Shaping a nanobody against the ParE toxin

We start at an aspartate on a helix of ParE, the toxin of a type II toxin-antitoxin system from Pseudomonadota. Two loops of our starting nanobody converge on this acidic side chain. Every structure you will hear about is computed, and every outcome is inferred from those structures, with nothing measured.

The target: MSRKPAVLRQRAEQEIDEALAHWLDQGGPALAGRFIDALQQALEHLSAHPGSASPRWGHELGLPGLRAWPLTRFPYLIFFVERPGHLDVWRVLHQRRDLPQGLLDDEPNLPDTD

The starting nanobody: QVQLQESGGGLVQAGGSLRLSCAASGSTFLIRPMGWYRQAPGKQRELLASISSSGRTNYADSVKDRFTISRDNAKNTVYLQINSLKPEDTAVYYCNSEVYSSSGGIEDYWGQGTQVTVSS

Structure prediction before any mutation:
Amino acid sequence: MSRKPAVLRQRAEQEIDEALAHWLDQGGPALAGRFIDALQQALEHLSAHPGSASPRWGHELGLPGLRAWPLTRFPYLIFFVERPGHLDVWRVLHQRRDLPQGLLDDEPNLPDTD
Amino acid sequence: QVQLQESGGGLVQAGGSLRLSCAASGSTFLIRPMGWYRQAPGKQRELLASISSSGRTNYADSVKDRFTISRDNAKNTVYLQINSLKPEDTAVYYCNSEVYSSSGGIEDYWGQGTQVTVSS
């Protein structure tokens, strides 16, 4: 089975940090831990089945290859592009607050070498 | 849980080179930046270089001209090329990573270290 590691871009890490701080404030380490678990479960699924994620946002925003996947029970989407050796995770955005404007405001450049 | 395993250390003559490797395994989907540190006996552990998942690098001034950090995202492996080695570079070299944790925070993981010994 081909499983690709997920690689978080700095912006995605910042967004996870902000979400984590939010859920810590709302419900302590247990709720924040469930958010992290939801992220890991999503990335594990995507590592095996990247094509299961919706290309709709990429098509609507003109960002070829961009796909989105929702977190279970948290109002977030993971935005990523599949690369030959990894999943290139661009963003982790709140569904109601940040889209689509948040995605446009901080559009990453086309892929470069790491 | 993440495991970090360093390799590539050893005994080398002054002026020589080594390539250290740090492979991450286990629950690696939420790994943050990785870094290389060293600690000589009786001294404080010092940061040498770090590299983000996207490839952004940072170097300590003492090594920036001789050391190069790089990353292979497909293998979850970070490398430290150490050139023009001097006896003062003798130390245990450690790999570090930060990982988002089910405990609801960020945890540091460290490898066991690899010894680099530079003889004159």

Numbering runs sequentially along each chain, without an antibody scheme. Our aspartate is target Asp17, which forms a salt bridge with binder Arg32 and a hydrogen bond with binder Tyr100. The site also takes in a second helical stretch, from Pro29 to Ser47, and a strand from Ala6 to Leu8. Each variant is made from the running best and compared with it.

1. We begin with S54K in CDR2, where the binder's serine only grazes target Leu8. Honestly, the S54K mutant looks like a step backward in predicted binding. The lysine variant has no reliable pose, so we can only guess that a long, positive side chain sits poorly near target Arg9.

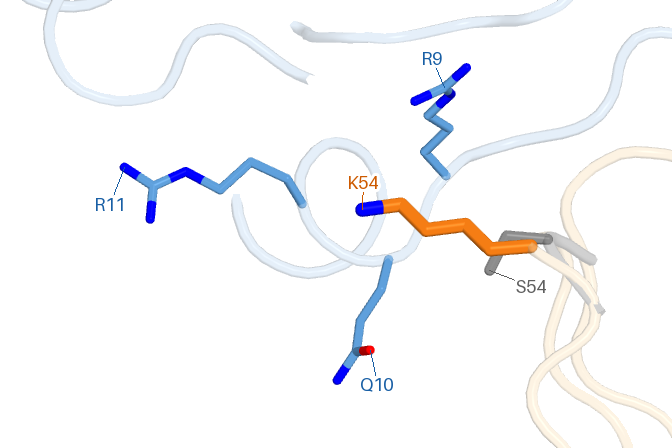
S54K overlaid on the earlier design's pose near target Arg9, Gln10 and Arg11, with the old side chain gray, the new one orange and target residues blue. Dashes in these pictures mark polar contacts in a single prediction; the text follows the consensus of the predictions, so the two can differ.

2. Next come F29Y and P33R, both in CDR1. Binder Phe29 lies against target Leu43, Glu44 and Ser47, while Pro33 brushes Glu13. Here the computed result is a large gain in binding, and the pair becomes the running best. Tyr29 keeps the packing, extends it to Gln40 and hydrogen-bonds to Ser47. Arg33 finds no stable partner, though binder Ser54 now packs against Arg9, and Tyr100 against Asp17. We cannot divide the credit between the substitutions.

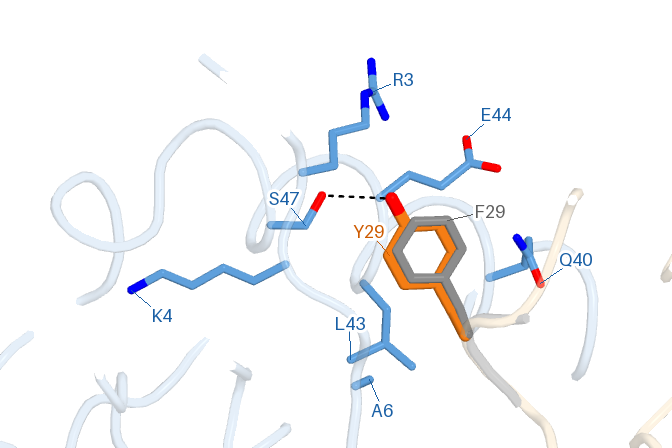
F29Y with target Gln40, Leu43, Glu44 and Ser47.

3. Y100H takes us to CDR3, where the binder's tyrosine packs against target Ile16, Asp17 and Ile36 and hydrogen-bonds to Asp17 and the Glu13 backbone. This variant's predicted affinity sinks far below the running best, and no convincing pose emerges. Histidine is smaller and more polar, so it plausibly covers the isoleucines poorly.

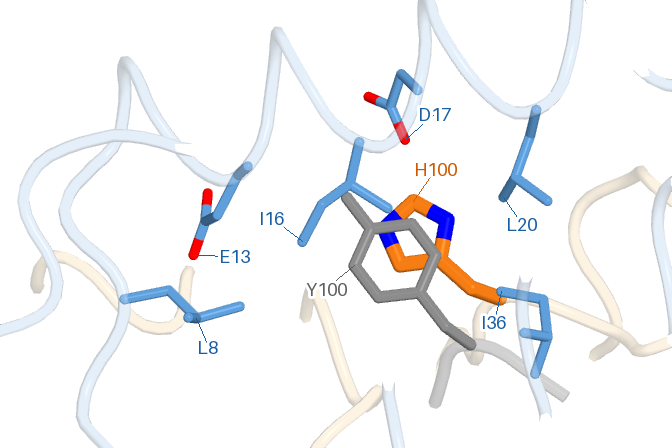
Y100H among target Glu13, Ile16, Asp17 and Ile36.

4. Now we combine L30I and R32I. In CDR1, Leu30 rests on target Leu39, Gln40 and Leu43, and Arg32 forms salt bridges with Glu13 and Asp17. In the model, this mutant looks like a big step backward, with no dependable placement. Isoleucine cannot pair with an acid, and at position 30 it branches closer to the backbone than leucine does. Either could be responsible.

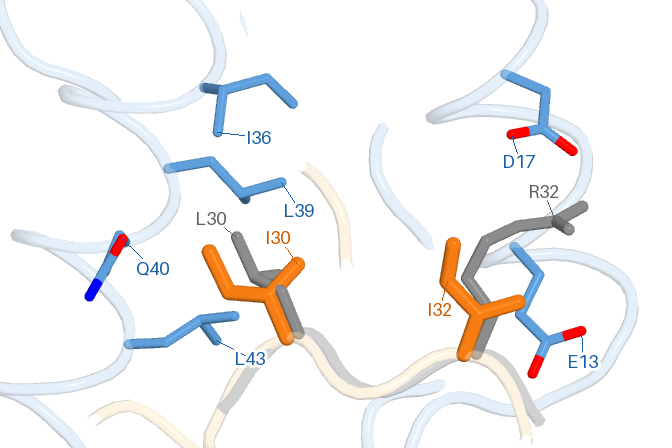
L30I and R32I with target Glu13, Asp17, Leu39, Gln40 and Leu43.

5. S53V replaces a CDR2 serine that packs against target Leu8 and hydrogen-bonds to its backbone. When we examine predicted binding, we find a heavy loss relative to the running best. Valine packs against Leu8 and Glu13, but it has no hydroxyl for the strand's backbone. Although other contacts shift too, that missing bond is the likeliest cause.

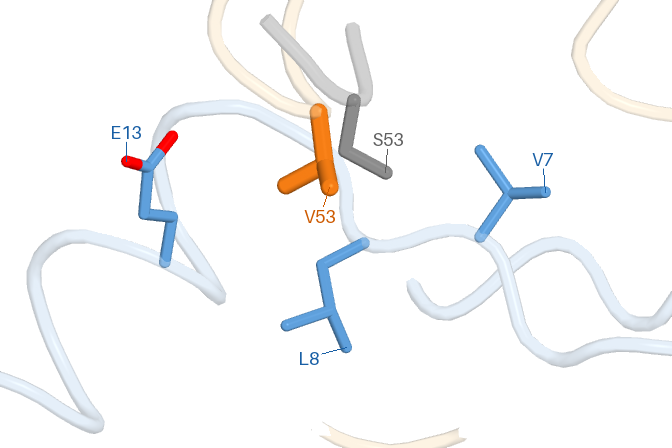
S53V beside target Val7, Leu8 and Glu13.

6. L30V and R32P return to the binder leucine on target Leu39, Gln40 and Leu43, and the arginine paired with Glu13 and Asp17. The expected affinity falls well below the running best, and the pose is uncertain. Valine shortens the hydrophobic reach, while proline removes the charge and constrains the loop. Again, the effects are entangled.

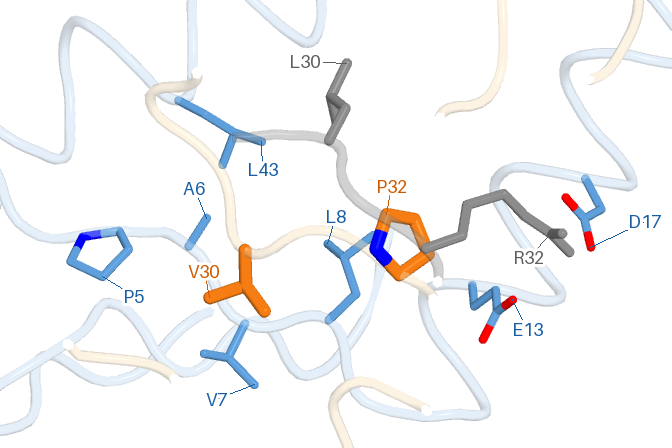
L30V and R32P overlaid on the earlier pose, with target Glu13, Asp17 and Leu43.

7. L30R changes that leucine alone, where it meets target Leu39, Gln40 and Leu43. Honestly, the prediction looks like a major step backward. The model cannot settle on a complex, perhaps because a charged group is costly to bury against leucines. This time we can assign the effect to position 30.

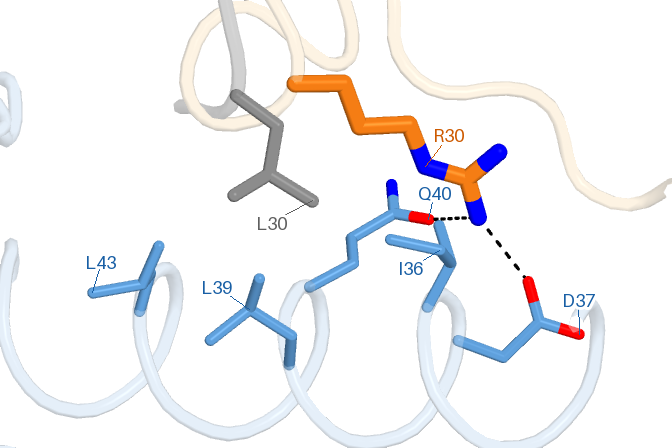
L30R facing target Leu39, Gln40 and Leu43.

8. Y100W replaces the binder tyrosine that covers target Ile16 and Ile36 and bonds to Asp17 and the Glu13 backbone. Computed binding shows a gain, and we carry this variant forward as the running best. Tryptophan gives up the backbone bond but keeps the one to Asp17, and it packs against Leu8, Glu13, Ile16 and Ile36. Binder Ser53 and Ser54 gain hydrogen bonds to Glu13, while Leu30 loses touch with Leu43. The broader ring seems to fill this surface better, with its NH still serving the aspartate.

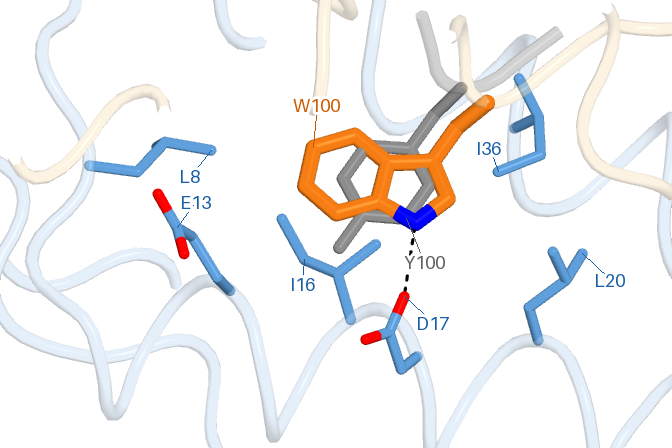
Y100W among target Leu8, Glu13, Ile16, Asp17 and Ile36.

9. We now pair R32I with S52T. Binder Arg32 holds a salt bridge to target Asp17, and Ser52 in CDR2 only skims Glu13. The modelled affinity drops far below the running best, leaving no trustworthy pose. I suspect the loss of the arginine's charge, although the threonine could contribute.

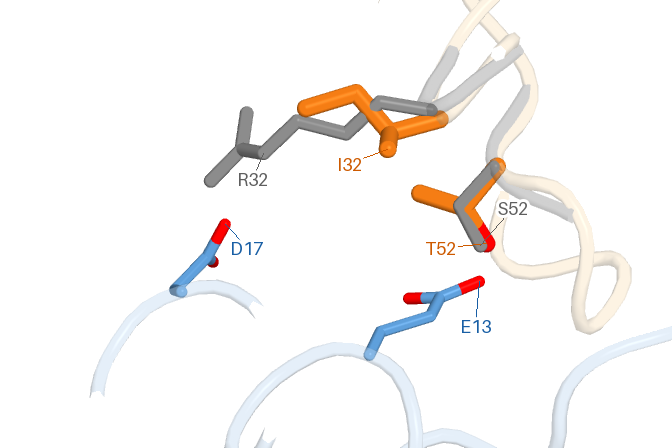
R32I and S52T overlaid on the earlier pose near target Glu13 and Asp17.

10. S53Y alters the binder serine that packs against target Leu8, bonds to its backbone and now also bonds to Glu13 through its own backbone. The predictions make this mutant look like a large step backward. Tyrosine keeps the Glu13 bond and packs against Val7, but both Ser53's bond to Leu8 and neighboring Ser54's backbone bond to it disappear. A hydroxyl at the end of a bulky ring apparently cannot stand in for serine's.

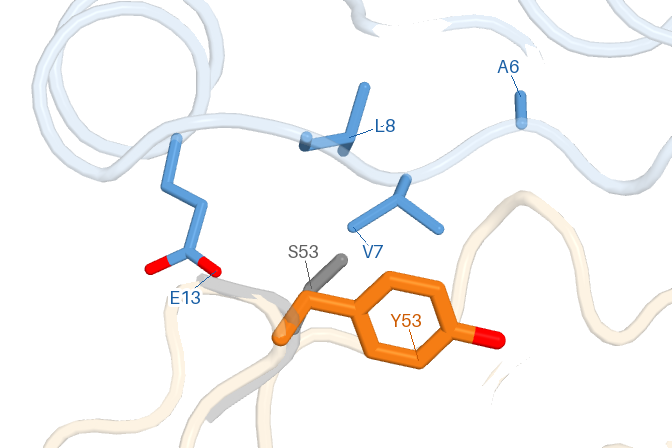
S53Y beside target Ala6, Val7, Leu8 and Glu13.

11. Y29F removes the hydroxyl from the binder ring lying on target Leu43, Glu44 and Ser47. For predicted binding, the result is rough parity, so the running best keeps its tyrosine. Phenylalanine packs against the same residues, suggesting that the hydroxyl adds little here. That makes me wonder about Arg33's share in the earlier gain, but the background has since changed.

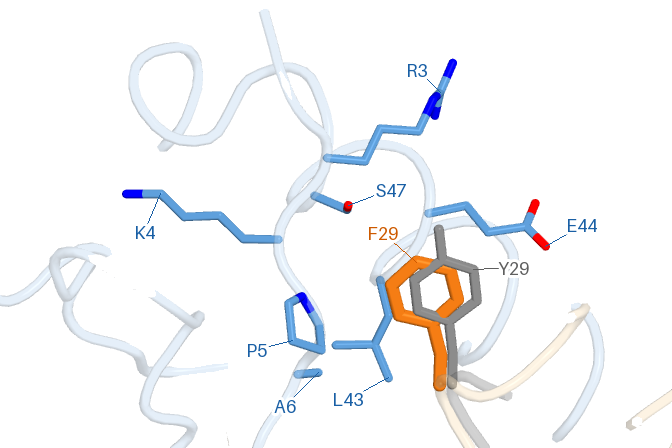
Y29F against target Leu43, Glu44 and Ser47.

12. Consider S53R with S103T. Binder Ser53 is hydrogen-bonded to target Leu8 and Glu13, while Ser103 in CDR3 scarcely reaches Pro29. The computed affinity sinks far below the running best, with no well-defined pose. Arginine may be too large to sit against the strand, in keeping with the other substitutions at 53, but its effect is not isolated.

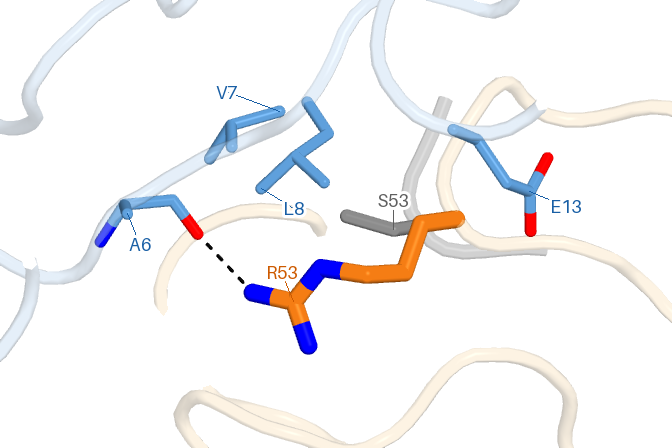
S53R near target Ala6, Val7, Leu8 and Glu13.

13. S102Y and I106F put aromatic rings into CDR3, where Ser102 hydrogen-bonds to target Asp37 and Ile106 just brushes Asp17. Honestly, the modelled mutant looks much worse, and its placement is unreliable. Losing the short bond to Asp37 could explain that, as could crowding by either ring.

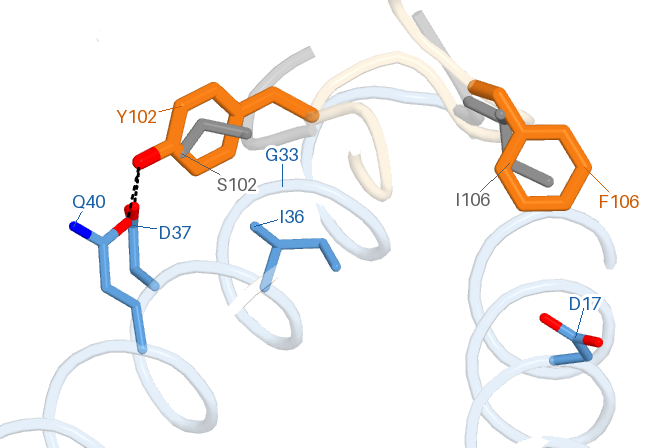
S102Y and I106F with target Asp17, Ile36, Asp37 and Gln40.

14. Next we take W100R and G104A. Binder Trp100 packs against target Leu8, Glu13, Ile16 and Ile36 and bonds to Asp17, while Gly104 lightly touches Leu20, Leu24, Pro29, Ala32 and Gly33. The result is a steep predicted loss of binding. Arg100 makes a salt bridge with Asp17 and packs against Ile16 and Leu20, but it abandons Leu8 and Ile36. Ala104 has no lasting contact, and CDR2 loses its bonds to the Leu8 backbone. Charge seems a poor trade for the ring, though the alanine may share the blame.

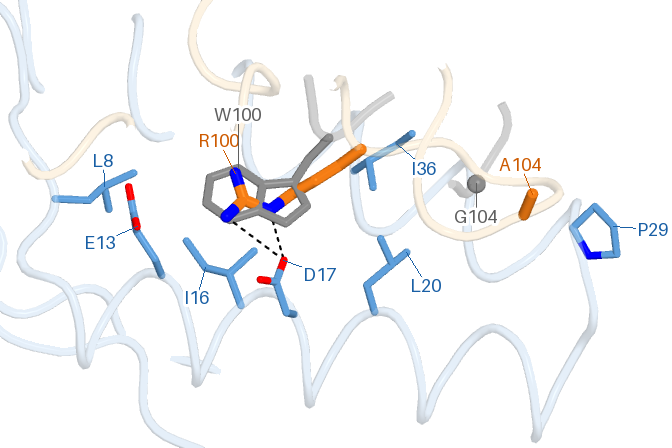
W100R and G104A with target Leu8, Ile16, Asp17, Leu20, Pro29 and Ile36.

15. L30Y and S103W enlarge the binder leucine on target Leu39 and Gln40 and the serine that grazes Pro29. The expected affinity lands far below the running best, without a credible pose. Either ring might crowd the interface, and we have no contacts to tell us which.

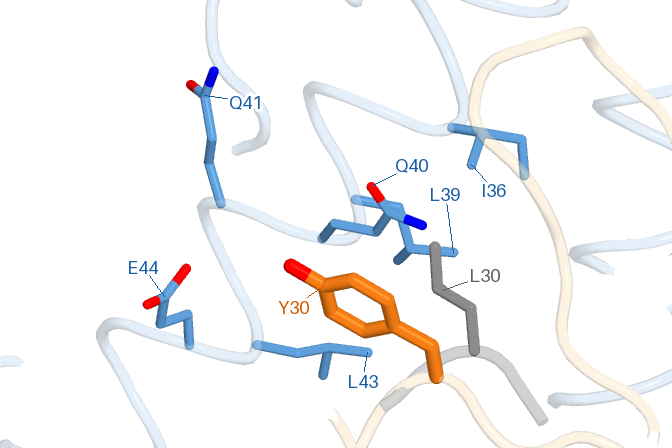
L30Y near target Ile36, Leu39, Gln40 and Leu43.

16. S52E joins S53V in CDR2. Binder Ser52 lightly touches target Glu13, and Ser53 bonds to both Leu8 and Glu13. By prediction, this mutant looks like a step backward. Glu52 brings its negative charge close to Glu13, and Val53 packs against Leu8 and Glu13 without hydrogen-bonding to them. Repulsion and lost bonds are both plausible causes.

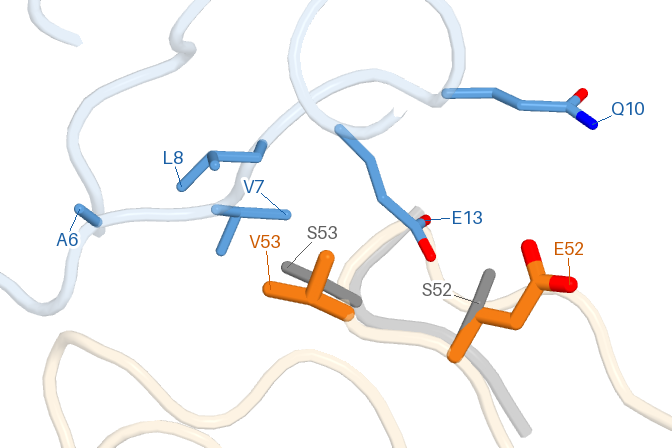
S52E and S53V near target Leu8, Gln10 and Glu13.

17. S54R changes a binder serine that by now pairs backbone to backbone with target Leu8, packs against Arg9 and Gln10, and hydrogen-bonds to Glu13. Computed binding shows a loss relative to the running best. The arginine gains a salt bridge with Asp88 and packs against Val7 and Arg9, but it sits near Arg9's like charge and gives up the serine's hydrogen bonds. As with lysine, a long cation seems ill suited here.

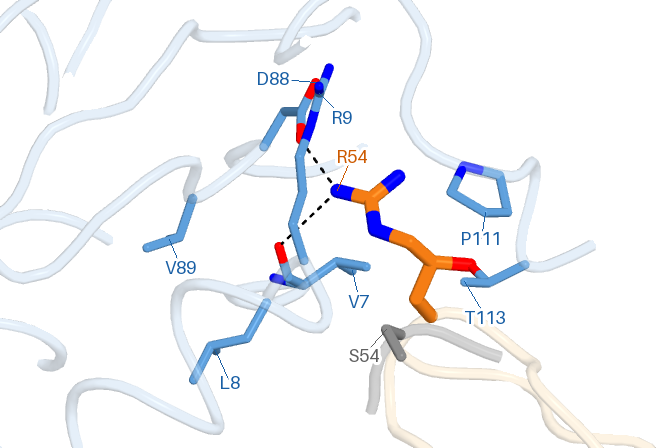
S54R with target Val7, Leu8, Arg9 and Asp88.

18. G105N adds a side chain to a CDR3 glycine in faint contact with target Leu20. The predicted affinity stays about level, and the running best is unchanged. Asparagine touches Leu20 just as faintly, so it probably has little to gain or disturb.

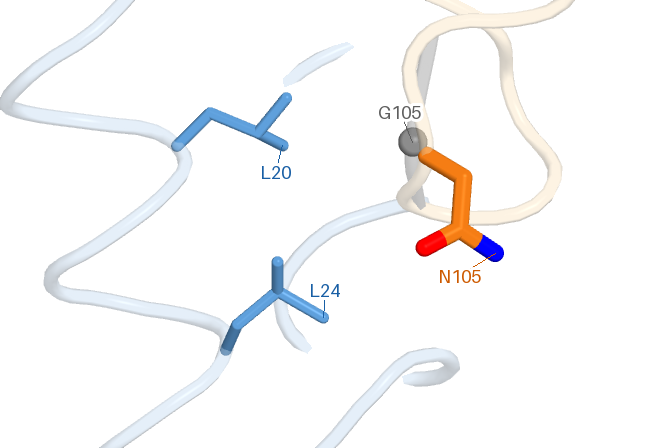
G105N near target Leu20 and Leu24.

19. S52A removes the hydroxyl from the binder serine at the edge of target Glu13. Honestly, the prediction looks like a wash, and we keep the serine. Alanine makes the same glancing contact, which suggests that this hydroxyl does little work.

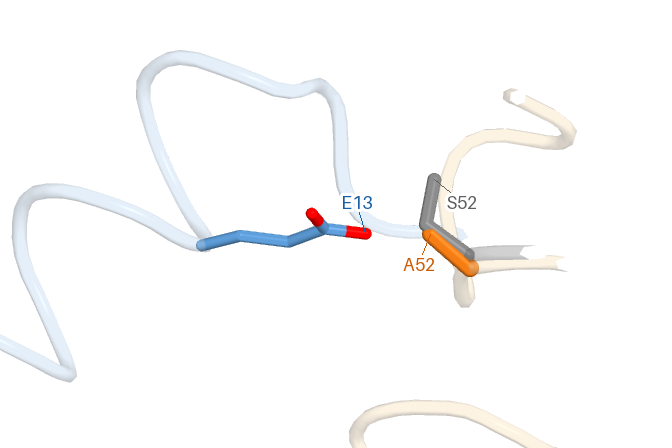
S52A beside target Glu13.

Our best design overall is therefore variant 8, carrying F29Y, P33R and Y100W. Its interface is modelled with confidence, and its predicted binding is far better than the starting nanobody's.

Its sequence: QVQLQESGGGLVQAGGSLRLSCAASGSTYLIRRMGWYRQAPGKQRELLASISSSGRTNYADSVKDRFTISRDNAKNTVYLQINSLKPEDTAVYYCNSEVWSSSGGIEDYWGQGTQVTVSS

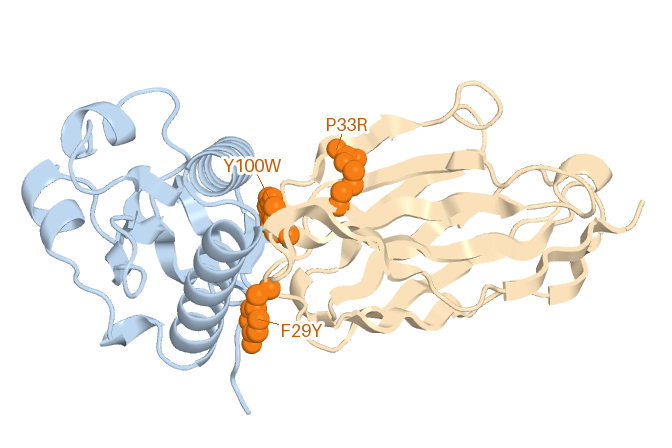
The final complex, with the target pale blue, the binder pale orange and the side chains that differ from the start as orange spheres.

So what does this target want? The predictions favor a large aromatic at binder position 100, with tryptophan the best of those tried, covering target Leu8, Ile16 and Ile36 while donating a hydrogen bond to Asp17. They favor small serines at binder positions 53 and 54, which fit against the Leu8 backbone and bond to Glu13. In CDR1, they favor leucine at 30 against target Leu39 and Gln40, and accept either tyrosine or phenylalanine at 29 against Leu43, Glu44 and Ser47.

Binder Arg32, paired with Asp17, and Ser102, bonded to Asp37, look worth keeping, although neither is ever changed alone. Arg33 arrives with a gain that its contacts do not explain. Binder Arg56 adds a salt bridge to Glu13 and Asn73 packs against Val7, both untested, while alanine at 52 and asparagine at 105 appear neutral.

The predictions argue against histidine at 100, valine or a bulky residue at 53, a long cation at 54, arginine at 30 and, less certainly, an acid facing Glu13. Above all, they disfavor buying a new salt bridge at the cost of close packing and backbone hydrogen bonds.